# A minibinder against a Glutamicibacter GNAT family N-acetyltransferase

The target was a GNAT family N-acetyltransferase from Glutamicibacter.

Target sequence: MLLNDGKLSVQGRNYLVREARIEDLEQVIALMEQDEIRRAEHSGAAGGPEHYLEAFGEIDADPAHALIVLEGEGGKIVGTMQLTTLPSLARRAAKRMQIEAVRVASESRRSGLGTQMIRWAICDAEHKGISLIQLTSDAQRQDAHRFYQRLGFIPSHVGFKMRLATRP

Starting minibinder sequence: SEMEEDDDELQELEQDGDDTVGSLEKRAAIIDKMLKKWGRKVRDAQARGAPKSEIKRLRDMLLKVLTGLMEMKARLAAQEALDAAAAQ

The predicted pose of the binder on its target:
Amino acid sequence: MLLNDGKLSVQGRNYLVREARIEDLEQVIALMEQDEIRRAEHSGAAGGPEHYLEAFGEIDADPAHALIVLEGEGGKIVGTMQLTTLPSLARRAAKRMQIEAVRVASESRRSGLGTQMIRWAICDAEHKGISLIQLTSDAQRQDAHRFYQRLGFIPSHVGFKMRLATRP
Amino acid sequence: SEMEEDDDELQELEQDGDDTVGSLEKRAAIIDKMLKKWGRKVRDAQARGAPKSEIKRLRDMLLKVLTGLMEMKARLAAQEALDAAAAQ
Repeated sequence: MLLNDGKLSVQGRNYLVREARIEDLEQVIALMEQDEIRRAEHSGAAGGPEHYLEAFGEIDADPAHALIVLEGEGGKIVGTMQLTTLPSLARRAAKRMQIEAVRVASESRRSGLGTQMIRWAICDAEHKGISLIQLTSDAQRQDAHRFYQRLGFIPSHVGFKMRLATRP
Repeated sequence: SEMEEDDDELQELEQDGDDTVGSLEKRAAIIDKMLKKWGRKVRDAQARGAPKSEIKRLRDMLLKVLTGLMEMKARLAAQEALDAAAAQ
């Protein structure tokens, strides 16, 4: 729980950057589902509200995880990202930060909000003494690759995924 | 009790058959206020170290409200799409 609350100004609008609270959950879910629907991914295998509530509880209980929201006018959540602090014995026990699940509301896209969110995360990592930030991006998302490279990320590694059998 | 009253109100809001966008929006806004209220109650109970049984009761109510809000917003989105198609 070392997240610094902060303010961002983008195109003359002010946003509050903070950890998500349980009452933000519906809005965060809506942001996640907005992108999945647009990719035409099947959502029938996704967990229902109970699974979201359980997942939020696990994230909230672990200080290594910070689910971040950007709150705009009227308490509207317009962006979210998940930050994870990863300990390591490598690199003289340096910690890393992993950024996941970056989402910006469709009505706020192309406003520079995504750029400012990632810059905020970089600053937060620097304040925490973290010297390495990592993320992965879908291999097919060329626009996302260009976005992160413009921000200084280097595509130096290949990500491998393996699907495993799910249990009920 | 407040929980029973809100549970009853949630059920009434969900069962109302008026599918106009205006009606669905108003009902979603009411359920959203419930979500914020019950979410705060869970968070406050956790912060004060309330008994696990109390936290479970509060989380069960929150789950009902979350489920109702997500369903109401899905109904709203569906009706908005129908209205947009009819206007073209």

All structures and outcomes here were computed, with each verdict resting on a predicted interface rather than an assay.

## The surface around target Arg21 and Leu53

Round 1 paired p.Arg43Gln with p.Arg59Glu. Binder Arg43, on helix 2, had formed a salt bridge with target Glu23 and lain against the like-charged Arg21; binder Arg59, on helix 3, had rested on target Leu53. The mutant was predicted to bind less avidly than the starting design, which remained the incumbent. Gln43 touched target Ile22 instead, and Glu59 found no steady partner. The lost salt bridge was a plausible cause, though neither mutation was tested alone.

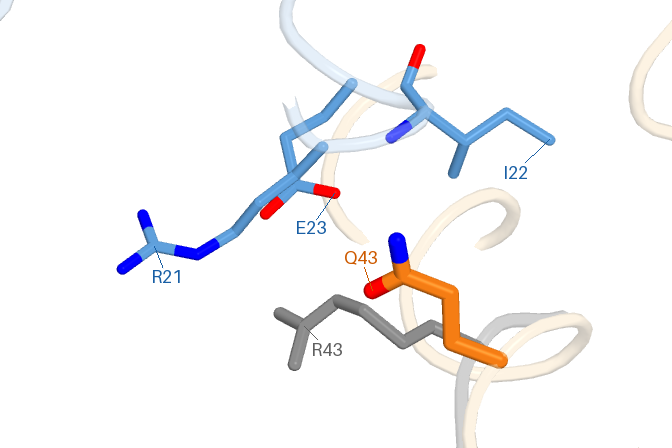
The p.Arg43Gln site with target Arg21, Ile22 and Glu23; the old side chain is gray, the new one orange and target residues blue. Dashes in these pictures mark polar contacts in a single prediction; the description keeps to bonds found in a majority of the models.

Round 2 introduced p.Leu63Tyr on helix 3, where the leucine had nestled against target Pro49, Glu50 and Leu53. The mutation greatly weakened predicted binding and was dropped. The model could no longer place the binder reliably, suggesting that a rigid aromatic ring did not fit the leucine's space.

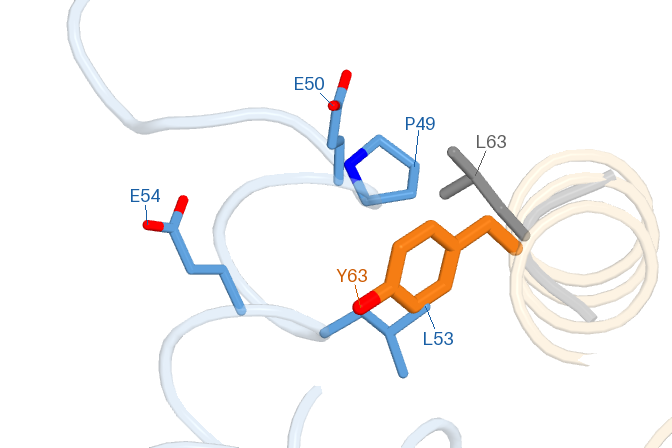
The p.Leu63Tyr variant laid onto the earlier design's pose, with target Pro49, Glu50, Leu53 and Glu54.

## The binder's framework and the contact with target Glu23

Round 3 combined p.Ile31Leu on helix 2 with p.Lys52Pro on helix 3; neither original residue had steadily touched the target. Introduced into this binder, the pair was an improvement for predicted binding, and both mutations entered the incumbent. The new residues also lacked steady contacts, so the interface offered no explanation. Proline often suits the start of a helix and may have steadied helix 3, but the contributions could not be separated.

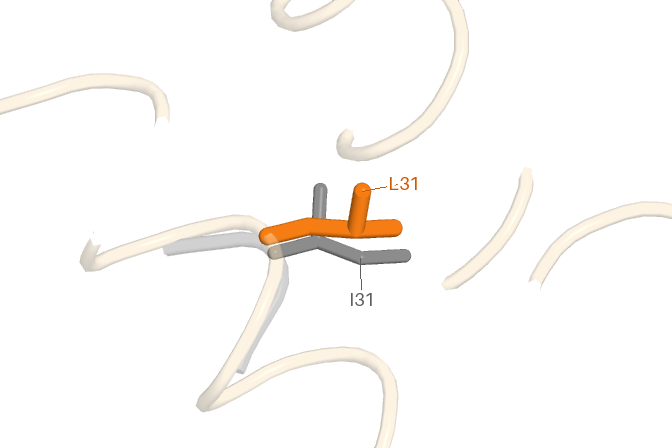
The p.Ile31Leu site, with no target residue close enough to be drawn.

Round 4 brought p.Arg43Met and p.Thr67Ile, replacing the arginine paired with target Glu23 and a threonine that leaned on target Pro49. The computed binding outlook was strongly negative, and the incumbent stood. Ile67 still met Pro49, whereas Met43 touched target Ile22 and could form no salt bridge. Suspicion again fell on the missing charge, although Ile67 may have contributed.

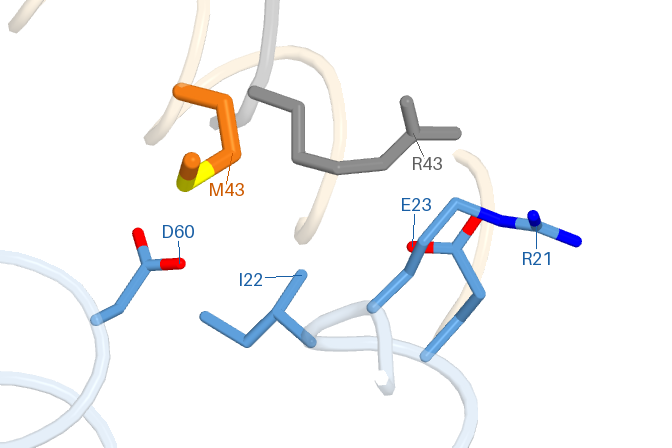
The p.Arg43Met site with target Arg21, Ile22, Glu23 and Asp60.

Round 5 tested p.Met61Phe, at a helix 3 position with no steady target contact. The mutant was expected to bind about as well as the incumbent and was not retained. Phe61 did not engage the target either, so its ring presumably added nothing to recognition.

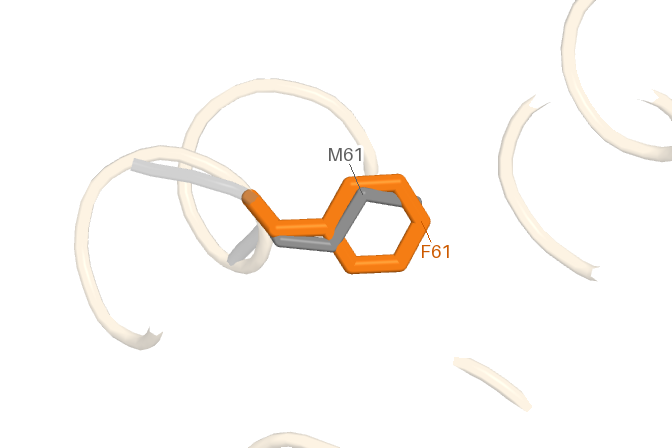
The p.Met61Phe site, with no target residue near enough to be shown.

## Target Ile22 and its neighbors

Round 6 made p.Leu62Gln, replacing a helix 3 leucine that lay against target Ile22. The mutation sharply weakened modelled binding and was discarded. No dependable arrangement of the complex emerged. A polar amide was probably a poor partner for isoleucine, since burying it would cost hydration without supplying hydrogen bonds in return.

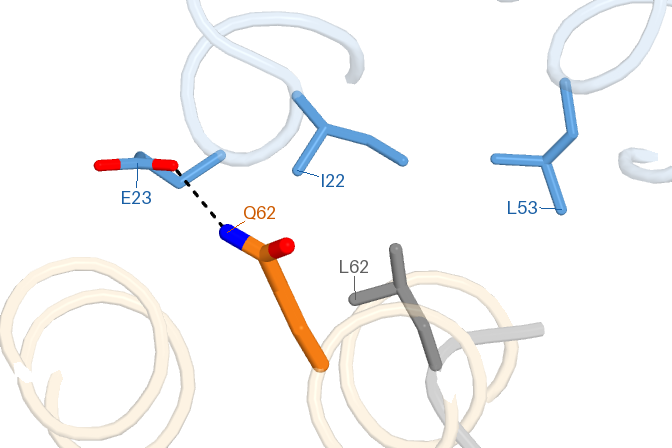
The p.Leu62Gln site with target Ile22, Glu23 and Leu53.

In round 7, p.Lys36Glu reversed the charge of a helix 2 residue that had rested against target Glu23. This was a setback for predicted binding, and the lysine stayed. Glu36 only grazed Glu23, consistent with repulsion between carboxylates on this acidic stretch of the target.

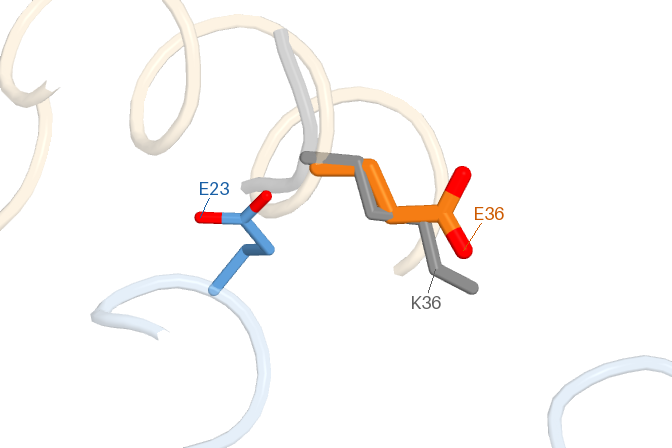
The p.Lys36Glu site with target Glu23.

## Helix 3 along target Glu26, Pro49 and Leu53

Round 8 joined p.Arg59Trp to p.Met70Lys. In the incumbent, Arg59 had only brushed target Ile22 and Leu53, while Met70 had lain against target Ile29, Pro49 and Tyr52. The predicted outlook for binding was very poor, and neither mutation was kept. The binder's position became uncertain. A charge on the nonpolar patch beneath residue 70, the bulk of Trp59, or both could have been responsible.

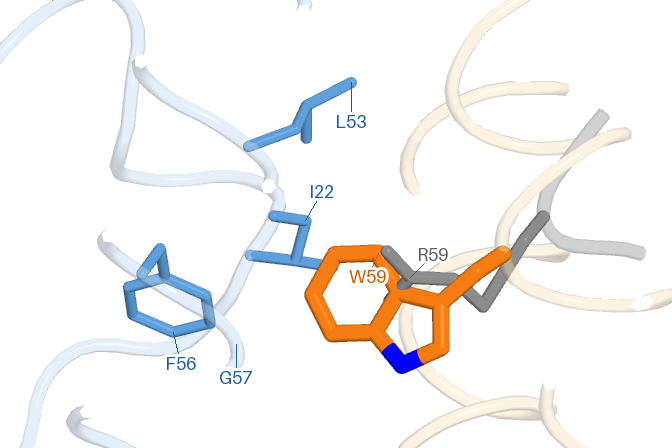
The p.Arg59Trp site with target Ile22, Leu53, Phe56 and Gly57.

Round 9 introduced p.Leu66Met, where the leucine had contacted target Glu26 and Pro49. The mutant was predicted to bind more avidly than the incumbent and replaced it. Met66 kept both partners and also reached target Leu25, probably because its longer, unbranched chain could extend further between the target's helices. The gain came even though binder Lys36 lost touch with target Glu23, and binder Met70 with target Tyr52.

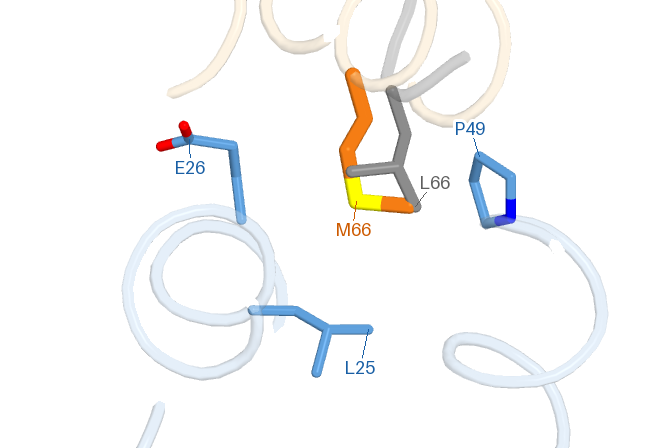
The p.Leu66Met site with target Leu25, Glu26 and Pro49.

Round 10 combined p.Leu63Phe and p.Lys73Arg. Leu63 had sat against target Pro49, Glu50 and Leu53, and Lys73 had formed a salt bridge with target Glu26. Together the mutations severely weakened computed binding, and both were rejected. The complex could not be modelled with confidence. Because arginine preserved the charge and tyrosine had already fared badly at position 63, the aromatic ring was the likelier cause, though Arg73 was not cleared.

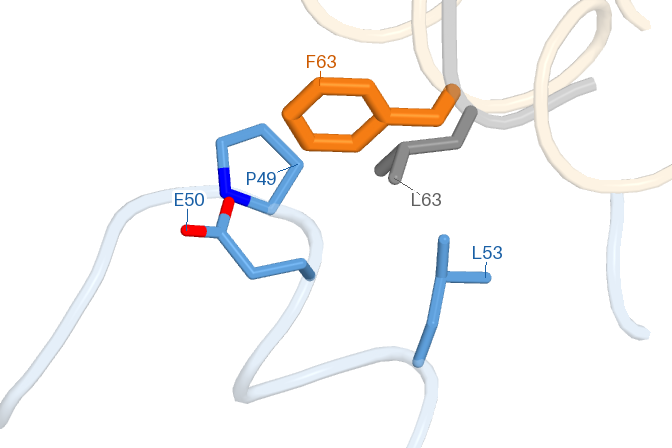
The p.Leu63Phe site with target Pro49, Glu50 and Leu53.

Round 11 examined p.Met70Thr, at a methionine whose steady partner was by then target Pro49. In this binder the mutation was a setback for expected binding and was not adopted. Thr70 lost Pro49 and made only a glancing contact with target Glu26. It was probably too short and polar to cover the same surface.

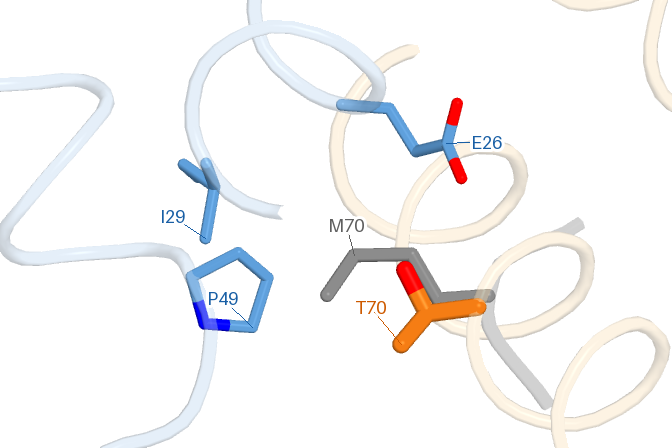
The p.Met70Thr site with target Glu26, Ile29 and Pro49.

Round 12 paired p.Arg59Val with p.Met70Trp, whose original residues had touched target Leu53 and Pro49, respectively. The modelled binding outlook was strongly negative, leaving the incumbent in place. Val59 had no steady contact, while Trp70 met target Ile29, Pro49 and Tyr52. Broader contact thus did not guarantee a better design: the indole may have fitted awkwardly, or the loss at position 59 may have outweighed it.

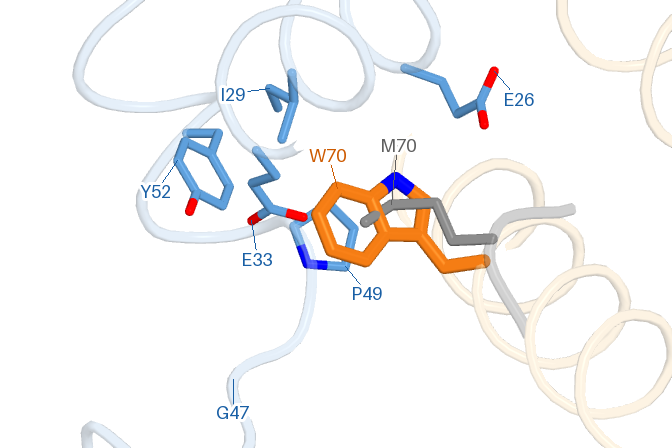
The p.Met70Trp site with target Glu26, Ile29, Glu33, Gly47, Pro49 and Tyr52.

## The patch from target Ile22 to Leu25 and Leu53

Round 13 tested p.Leu62Phe, where the leucine now spanned target Ile22 and Leu53. The mutant was expected to bind more avidly than the incumbent and succeeded it. Phe62 retained both contacts and added target Glu23; elsewhere, binder Val42 came to rest on Ile22 and binder Leu35 left Glu23. Set beside the glutamine result, this suggested a site that rewarded nonpolar surface and had room for a ring.

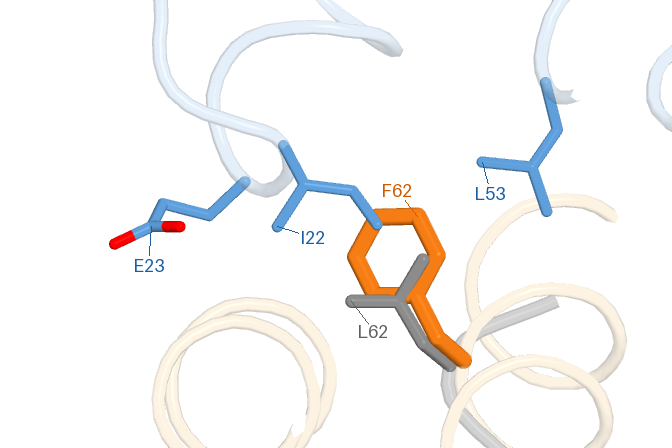
The p.Leu62Phe site with target Ile22, Glu23 and Leu53.

Round 14 combined p.Arg59Glu with the reversion p.Met66Leu. Arg59 had leaned on target Leu53, and Met66 had by now reached target Leu25, Glu26, Ile29 and Pro49. The pair had no clear effect on predicted binding, so Arg59 and Met66 stayed. Glu59 scarcely met Leu53, and Leu66 kept only Glu26 and Pro49. However, binder Phe62 traded target Glu23 for Leu25, and binder Lys36 regained Glu23. Phe62 may have covered for the methionine, although opposing effects of the two mutations could not be excluded.

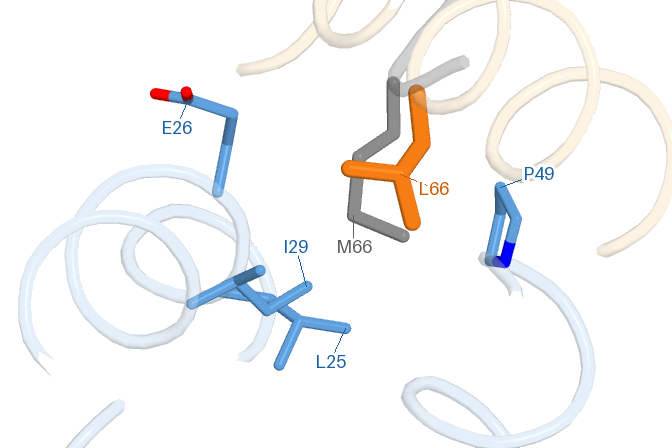
The p.Met66Leu site with target Leu25, Glu26, Ile29 and Pro49.

## Binder helices 2 and 1

Round 15 made p.Arg43Ile alone, replacing the arginine that lay against target Arg21 and paired with target Glu23. The mutation was a major setback for computed binding and was discarded. Like glutamine and methionine before it, Ile43 touched target Ile22 in place of those partners. This isolated change supported the inference that arginine's reach and salt bridge were worth more than the nonpolar contact, despite the like charge nearby.

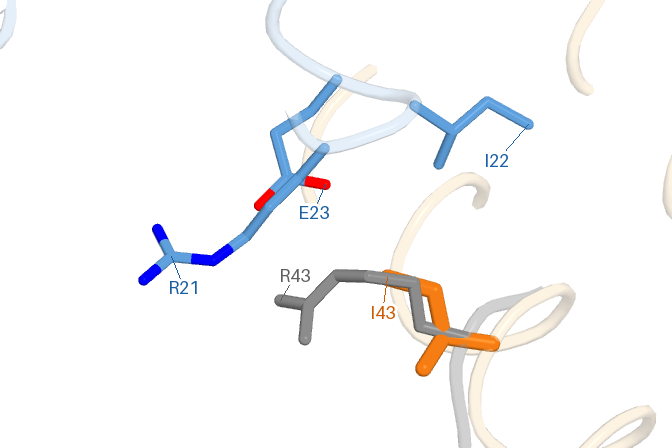
The p.Arg43Ile site with target Arg21, Ile22 and Glu23.

Round 16 introduced p.Glu9Leu on helix 1, where the glutamate had no steady target partner. The predicted binding outlook was essentially neutral, and the incumbent was kept. Leu9 likewise stayed clear of the target, which probably explained why losing the charge mattered little.

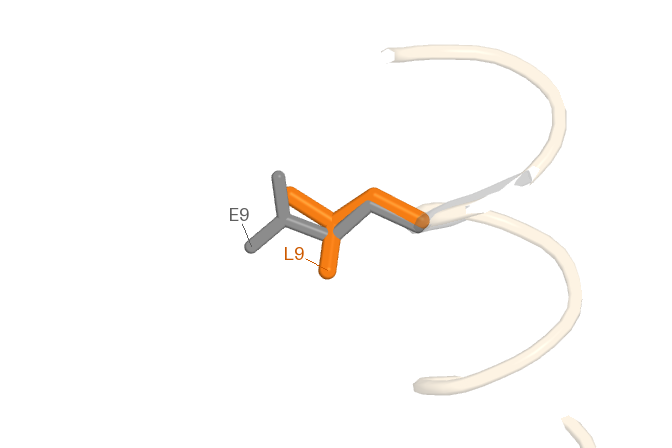
The p.Glu9Leu site, with no target residue within drawing range.

## The interface as a whole

The best design was the incumbent from round 13, carrying p.Ile31Leu, p.Lys52Pro, p.Leu62Phe and p.Leu66Met. It had a confidently modelled interface and was predicted to bind far better than the starting design.

Final minibinder sequence: SEMEEDDDELQELEQDGDDTVGSLEKRAAILDKMLKKWGRKVRDAQARGAPPSEIKRLRDMFLKVMTGLMEMKARLAAQEALDAAAAQ

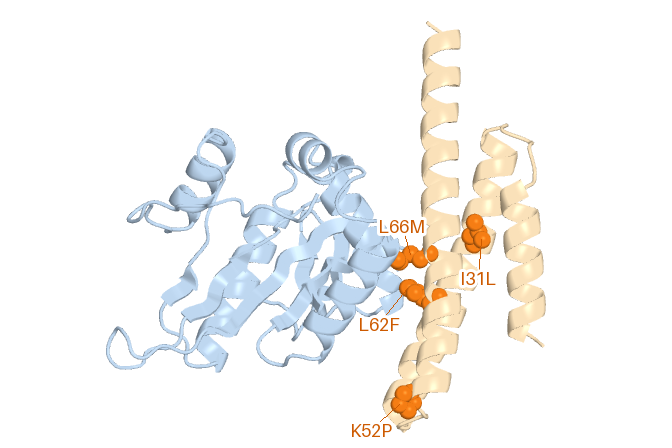
The whole final complex, with the target pale blue, the binder pale orange and side chains that differ from the start as orange spheres.

The predictions favored a nonpolar face on binder helix 3, fitted to the target position by position. Phenylalanine at 62 suited target Ile22 and Leu53, where glutamine fared badly. Its neighbor at 63 was best left as leucine against target Pro49, Glu50 and Leu53, since both variants with a ring there lost a reliable fit. Methionine at 66 reached toward target Leu25, though its advantage was less certain once Phe62 was present. Methionine was also favored at 70, over target Ile29 and Pro49; threonine did worse, as did lysine and tryptophan in double mutants.

Around that face, the predictions favored positive side chains opposite the target's glutamates. Binder Arg43, paired with target Glu23, had the strongest support, as every variant lacking it fell behind. Binder Lys73 maintained a salt bridge to target Glu26 but was never varied alone, and an acidic residue at binder position 36 was disfavored. The models thus argued against removing the Arg43 salt bridge, adding negative charge beside target Glu23, putting polar groups on the nonpolar patches, and assuming that a larger side chain would fit better.